# Designing a minibinder against an HTH hxlR-type protein

The target was an HTH hxlR-type domain-containing protein from Pseudomonadota.

Target sequence: MPRTRHTTLNCSPGCTVEATLELFGGKWKALILYHLFEEPVLRFGEFRHRLPNVTQRMLTNQLRELEADGLLSRTVFPVVPPHVEYRLTDLGKTLKPVIQALKTWGDQYAHSTERDKRLKQDQSAQITA

Starting binder sequence: REDPEDVFMGYFALQAVRGDTSPAAIRRAAAEAARWLRAEGYSEAEVREGKRLALDVFRLLMQ

Computed backbone of the complex, before any changes:
Amino acid sequence: MPRTRHTTLNCSPGCTVEATLELFGGKWKALILYHLFEEPVLRFGEFRHRLPNVTQRMLTNQLRELEADGLLSRTVFPVVPPHVEYRLTDLGKTLKPVIQALKTWGDQYAHSTERDKRLKQDQSAQITA
Amino acid sequence: REDPEDVFMGYFALQAVRGDTSPAAIRRAAAEAARWLRAEGYSEAEVREGKRLALDVFRLLMQ
């Protein structure tokens, strides 16, 4: 089912951040977009290979929601055998810097070791008072 | 080599584009997909599993 869309800005400060997160929030949508930046055309089975822990139901729903939000398109080719391809829309392509920033930050800070080092630094600073 | 699920999904998706997703039309589309897969040398087990998976996806898309 399509979710309610927030196309009218009716919001507090930072609402565009909230609106952005509604478009690809959660684990699977950002990963789907990431893989379409790596390979510009994918079929459903190819997503399942790249995302082995996603259920078929979840993948179907995530792709449908991304399509409904205008970030990817689904094209049916009436050849033999017919097939379905998923591609980023022009709007979806504009998310590349956003997804790359998530990956870059995650590569550096999502590991518990780096966050643990910074937490220890803050605790040490509190002791010197 | 084609994933059997994607072949069934292609035939079902074509029915949706044409506006005919009646049970009879879907049964015919499944038969066409199965014939193509058998002609390409897929086993009956591969055909059955591909059909099962694709029907589950198709039902979700029709919701």
């Amino acid at each position: 089912m399509p979710r309610t869309r927030h196309t009218t800005l009716n919001c507090s400060p930072g609402c565009t951040v909230e609106a952005t997160l509604e478009l690809f929030g959660g684990k699977w949508k950002a990963l789907i977009l990431y893989h379409l930046f790596e390979e510009p055309v994918l079929r459903f089975g190819e997503f399942r290979h790249r995302l082995p822990n996603v259920t078929q139901r979840m993948l179907t729903n995530q792709l449908r929601e991304l399509e409904a939000d205008g970030l990817l398109s689904r094209t049916v080719f009436p050849v033999v055998p017919p097939h379905v391809e998923y591609r980023l829309t022009d709007l979806g392509k504009t998310l590349k810097p956003v997804i790359q920033a998530l990956k870059t930050w995650g590569d550096q800070y999502a590991h518990s070791t780096e966050r643990d080092k910074r937490l220890k630094q803050d605790q040490s600073a509190q002791i010197t008072a | 080599r084609e994933d059997p699920e994607d072949v069934f999904m292609g035939y079902f998706a074509l029915q949706a584009v044409r506006g005919d997703t009646s049970p009879a039309a879907i049964r015919r589309a499944a038969a066409e997909a199965a014939r193509w897969l058998r002609a390409e040398g897929y086993s009956e087990a591969e055909v059955r599993e591909g059909k099962r998976l694709a029907l589950d996806v198709f039902r979700l898309l029709m919701q």

All structures and outcomes below were computed from a model and, though plausible, have not been verified by measurement.

## The surfaces around target Q56 and P82

The first variant changed the binder from Y to L at position 11, L to H at position 53 and V to Y at position 57. It was far inferior by the score, and the starting design remained the incumbent. Originally, binder Y11 in helix 1 lay against target P81 and P82. In helix 3, L53 met target Q56, while V57 fitted against target F44, Q56 and T60. A tyrosine may have been too large for the valine's space, but the variant could not be placed reliably, so its contacts were unknown.

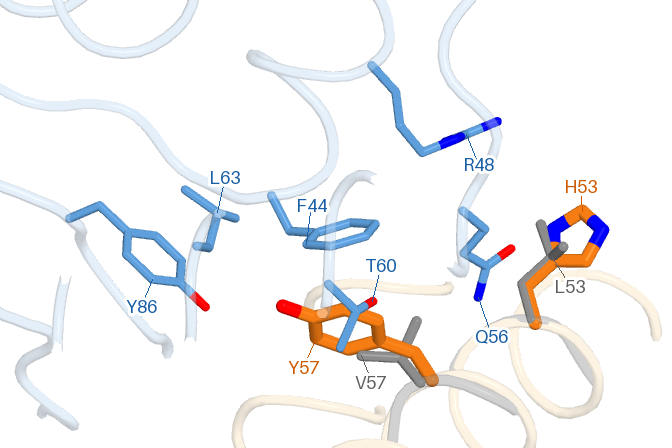
V to Y at position 57 and L to H at position 53 are laid onto the earlier pose, with old side chains gray, new ones orange and target residues, including F44, Q56 and T60, blue. Each close-up shows one of several predicted models, with close polar atoms joined by dashes; some don't hold up in repeat predictions, and the text doesn't count them.

Changing L to D at position 53 and Q to R at position 63 was predicted to impair binding. Binder D53 kept the backbone hydrogen bond to target Q56 but lost the packing that leucine had supplied. Position 63 only grazed target R64 in either form, so the short, charged aspartate was the likelier cause.

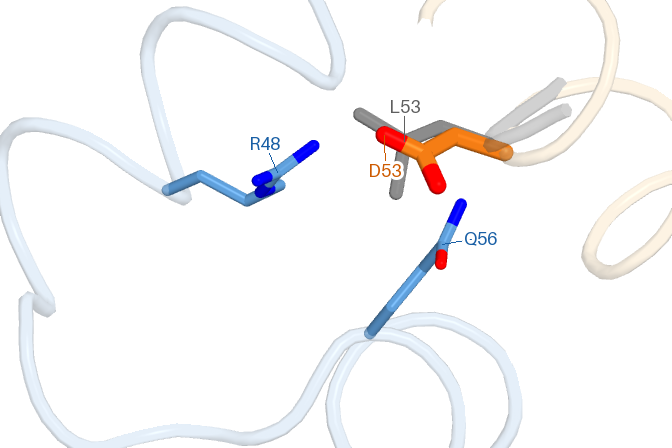
L to D at position 53 is shown beside target R48 and Q56.

With G to P at position 10 and D to G at position 56, the modelled interaction became much weaker. Binder G10 had lightly brushed target V76, P82, H83 and V84, and D56 had just reached target Q56. No dependable arrangement emerged for the variant. Proline lacks the amide hydrogen that a helix uses for bonding, and glycine makes a backbone more flexible, so either change could have disturbed its helix.

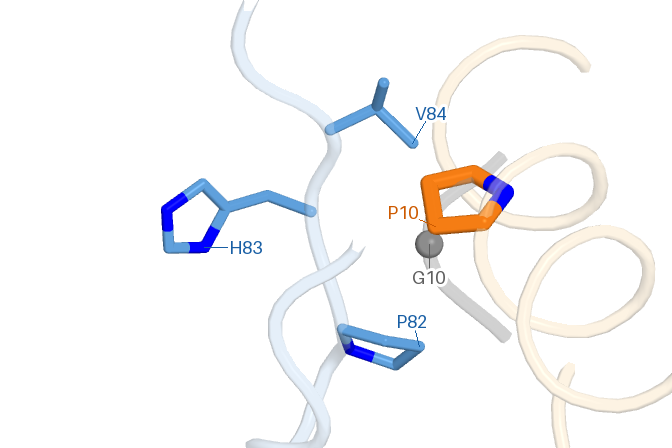
G to P at position 10 appears with target P82, H83 and V84.

## The target's strands and the patch around R43

The next variant combined V to E at position 17 with L to M at position 61. It was superior by the score and became the incumbent. Binder E17 rested against target V76, as valine had. M61 kept leucine's contact with target T60 but lay against R74, in a target strand, instead of R64. Methionine's flexible, unbranched chain may have suited that reach, although neither change was tested alone.

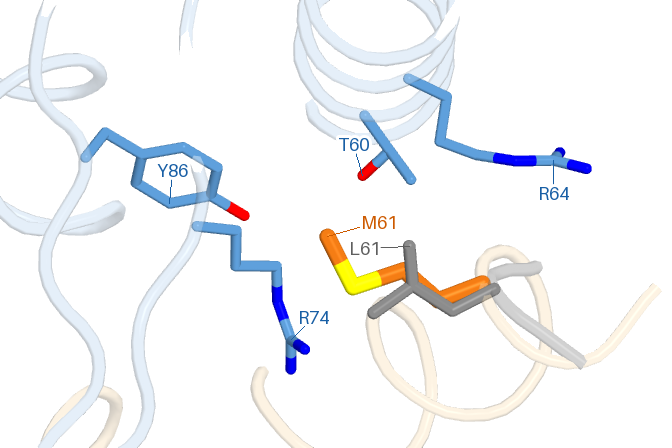
L to M at position 61 is drawn among target T60, R64, R74 and Y86.

D to N at position 6, together with Y to L at position 11, was predicted to destabilize the complex. Binder N6 still lay against target R43 and hydrogen-bonded to the backbone of G45, but it offered the arginine no negative charge. L11 reached target P82 while losing P81. Elsewhere, binder D3 and E5 gained contacts around target G45, but E5 left target F44, and both E5 and L53 lost hydrogen bonds to target Q56. The missing charge, the missing ring or both could have been responsible.

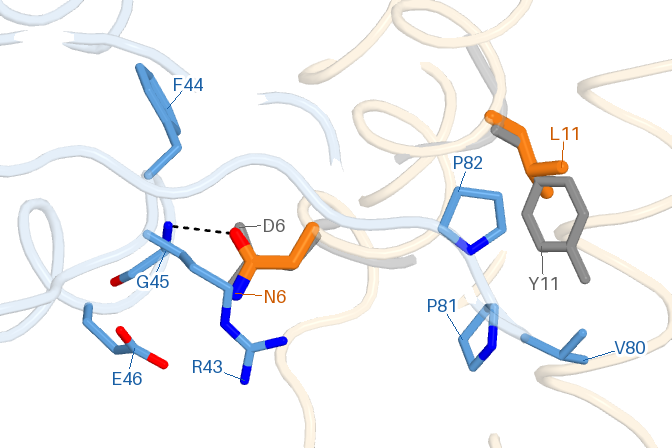
D to N at position 6 and Y to L at position 11 are shown with target R43, G45, P81 and P82.

The modelled interaction weakened after E to D at position 2 and E to Y at position 5. Binder D2 preserved the salt bridge to target R43. Y5 stayed against target F44 but gave up glutamate's salt bridge to R48 and hydrogen bond to Q56. Although binder V57 gained contact with target T60, M9 lost target F44, and binder D3 and L53 lost hydrogen bonds. The bulky ring may have displaced its neighbors.

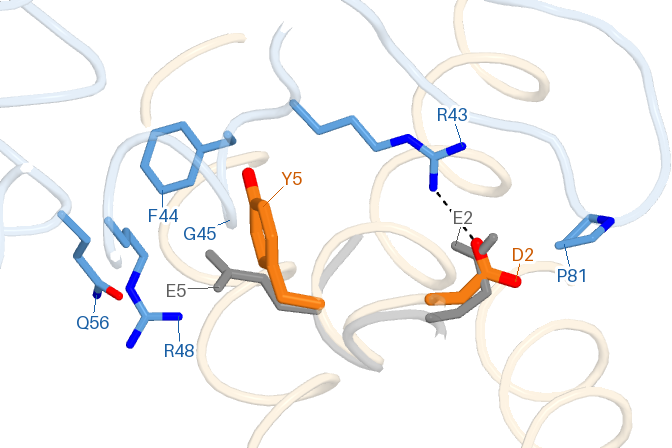
E to Y at position 5 and E to D at position 2 appear near target R43, F44, R48 and Q56.

## The helical face bearing target R57 and T60

A variant carrying V to E at position 7 and L to A at position 60 was predicted to impair binding severely. Binder E7 retained contact with target P81 and added a salt bridge to R43. L60 had covered target R57 and T60, whereas alanine reached only T60, though its backbone still bonded to target R64. Binder E5 and L14 also lost contacts, while D3 gained packing against target H49. The loss of nonpolar coverage, or a charge placed beside the target's proline, may have outweighed the new salt bridge.

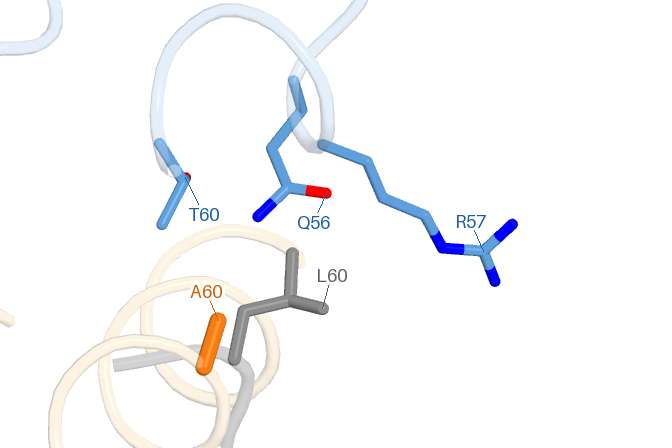
L to A at position 60 is seen against target Q56, R57 and T60.

Y to W at position 11 and L to R at position 60 gave a variant that was inferior by the score. Binder W11 kept tyrosine's contacts with target P81 and P82. R60 still lay along target R57 and T60, but brought its positive charge close to that of R57 and lost the backbone hydrogen bond to target R64. The bond from binder D3 to target H49 also disappeared. Charge repulsion was a plausible explanation.

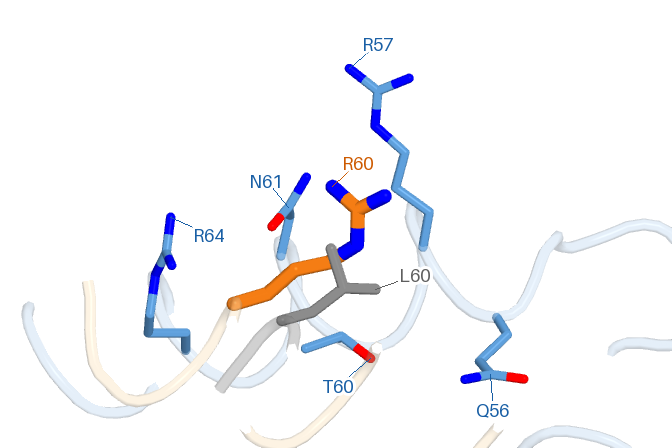
L to R at position 60 is shown with target R57, T60 and R64.

## Target F44 and its neighbors

E to L at position 5 and M to L at position 9 were together predicted to stabilize the complex, and both passed into the new incumbent. Binder L5 gave up the salt bridge to target R48 and the hydrogen bond to Q56, settling against F44 and R48. L9 touched target F44, as methionine had. Leucine favors helices and can cover both an aromatic ring and the hydrocarbon stem of an arginine, which may have been worth more here than the polar bonds.

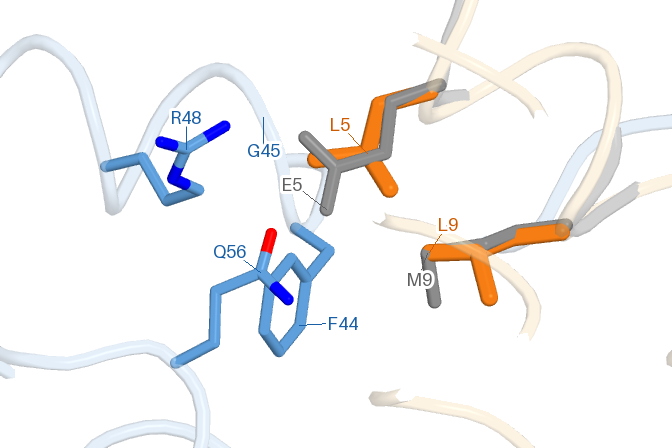
E to L at position 5 and M to L at position 9 are drawn with target F44, G45, R48 and Q56.

The following variant introduced D to Y at position 6, L to F at position 53 and V to L at position 57. Its modelled interaction was far weaker than the incumbent's. Binder D6 had lain against target R43 and hydrogen-bonded to the backbone of F44 and G45, whereas Y6 merely rested on F44 and G45. F53 scarcely reached target Q56, and L57 exchanged target F44 for R57 while keeping Q56. Binder L5 and L9 also came away from target F44, suggesting that the whole patch had loosened.

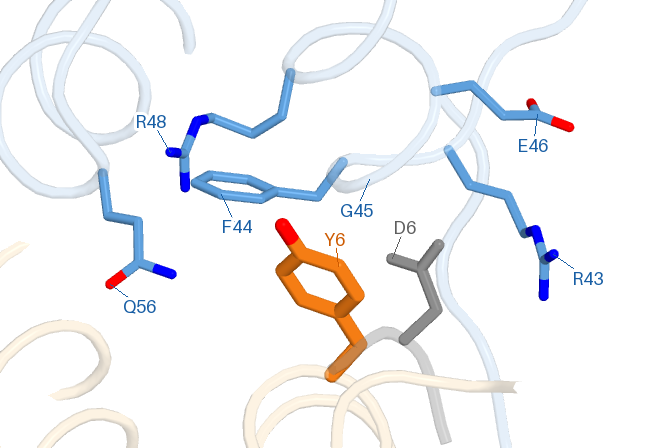
D to Y at position 6 appears beside target R43, F44 and G45.

Pairing D to E at position 6 with V to I at position 57 was predicted to impair binding. Binder E6 retained aspartate's contacts with target R43, F44 and G45, and I57 retained valine's with target F44 and Q56. The contacts therefore did not explain the result, although glutamate's extra length may have made the same bonds harder to form.

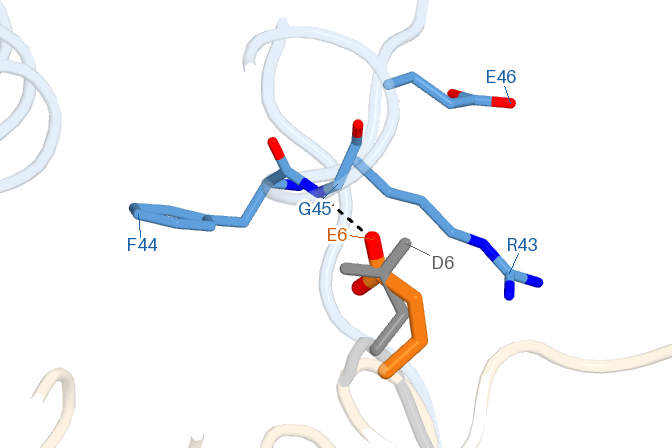
D to E at position 6 is shown with target R43, F44, G45 and E46.

## From target V76 to the Q56 helix

E to P at position 2, E to V at position 17 and A to G at position 54 were jointly predicted to improve binding, making this variant the incumbent. Binder P2 lost the salt bridge and only skimmed target R43. The restored V17 lay against target V76, as glutamate had, and position 54 had no persistent target contact before or after. Binder D56 gained a hydrogen bond to target Q56, but the contacts gave no clear account of the improvement.

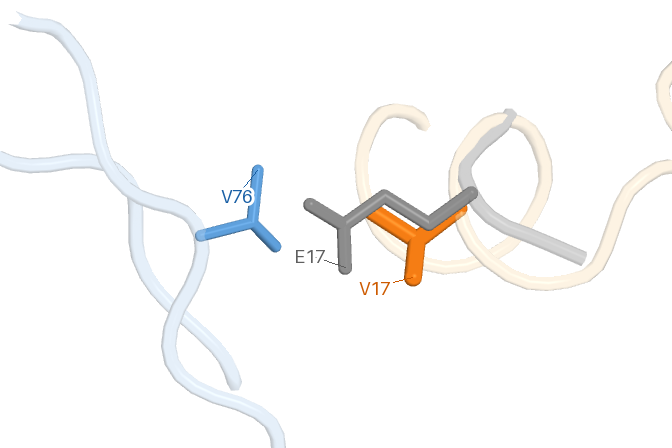
E to V at position 17 is drawn next to target V76.

Next came D to S at position 6, L to Y at position 53 and L to K at position 60, a combination far inferior by the score. The original residues had engaged the target at R43 through G45, at Q56, and at R57, T60 and R64, respectively. The model could not settle on a trustworthy complex for the variant. Serine's lack of charge and lysine's possible repulsion by target R57 were thus only conjectured causes.

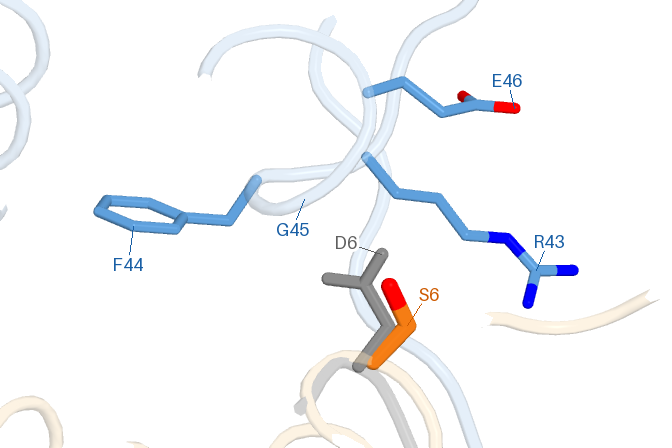
D to S at position 6 is laid onto the earlier pose near target R43, F44 and G45.

A to M at position 13 and V to E at position 17 left the modelled interaction essentially unchanged, and the incumbent stayed. Binder A13 had touched target V76, while M13 reached R74 and V84 as well. E17 kept target V76, and M61 gained target F44. The broader contact brought no evident net benefit.

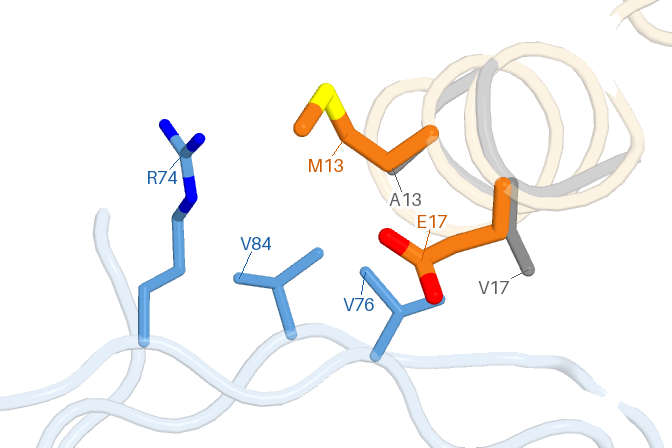
A to M at position 13 and V to E at position 17 appear with target R74, V76 and V84.

The variant with D to E at position 56 and V to I at position 57 was about level by the score and was not carried forward. Binder I57 met target F44 and Q56, as valine had. E56 lost the hydrogen bond to target Q56, and L53 also drew away from that residue, while L5 gained target G45 and M61 gained target F44. These shifts may have cancelled out. The tolerance of isoleucine here suggested that E6 had been the liability in the earlier I57 variant.

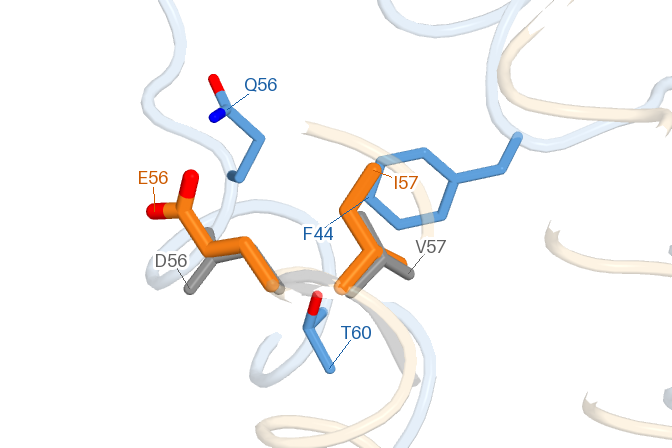
V to I at position 57 and D to E at position 56 are shown with target F44, Q56 and T60.

L to I at position 14, V to L at position 57 and L to W at position 60 were predicted to destabilize the complex greatly. Binder I14 still lay against target P78 and P82, and W60 preserved leucine's contacts with target R57, T60 and R64. L57 kept target F44 but traded Q56 for T60, and L9 gained target V84. Such modest differences did not explain so large a decline, though the new shapes may have fitted poorly.

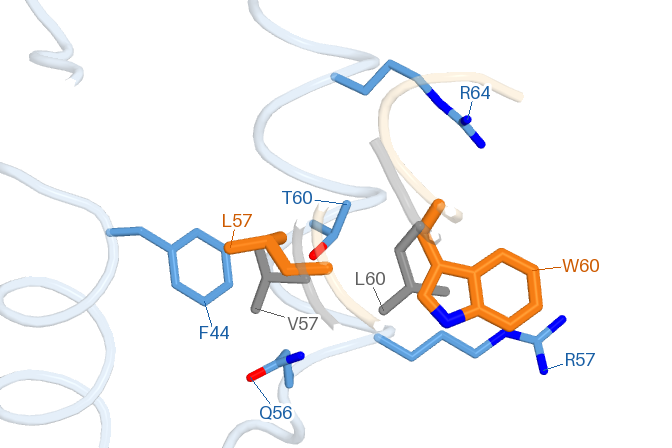
L to W at position 60 and V to L at position 57 are drawn among target F44, Q56, R57 and T60.

## The interface as a whole

The best design was the incumbent formed by the changes at positions 2, 17 and 54. It differed from the start in carrying P2, L5, L9, G54 and M61, was far superior to it by the score, and had a confidently predicted interface.

Final binder sequence: RPDPLDVFLGYFALQAVRGDTSPAAIRRAAAEAARWLRAEGYSEAEVREGKRLGLDVFRLMMQ

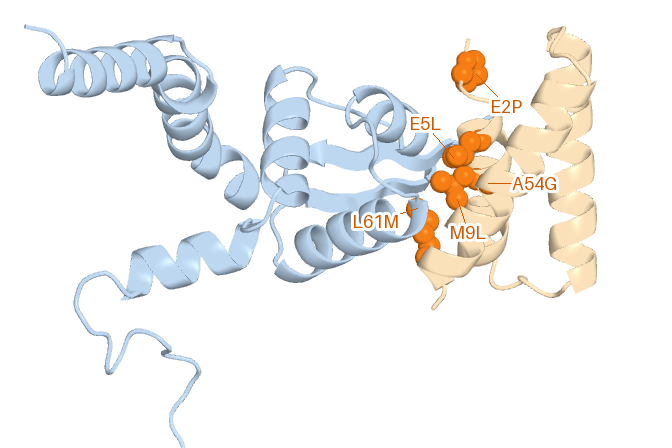
The whole final complex is shown with the target pale blue, the binder pale orange and side chains that differ from the start as orange spheres.

In binder helix 1, the predictions favored aspartate at position 6, beside target R43 and bonded to the backbone of F44 and G45, with leucines at positions 5 and 9 covering target F44. The target's proline-rich loop was met by aromatic Y11 and nonpolar L14, joined by W36 from helix 2. Binder positions 13 and 17, over target V76, appeared more permissive.

In helix 3, the predictions favored leucine at position 53 against target Q56, valine or isoleucine at 57 against target F44 and Q56, leucine at 60 across target R57 and T60, and methionine at 61 against target R74.

They disfavored variants that replaced binder D6 or L53, or that put tyrosine at 5, proline at 10, leucine at 11, leucine or tyrosine at 57, or a tiny, bulky or positive side chain at 60. Because every variant combined changes, each of these preferences remained an inference.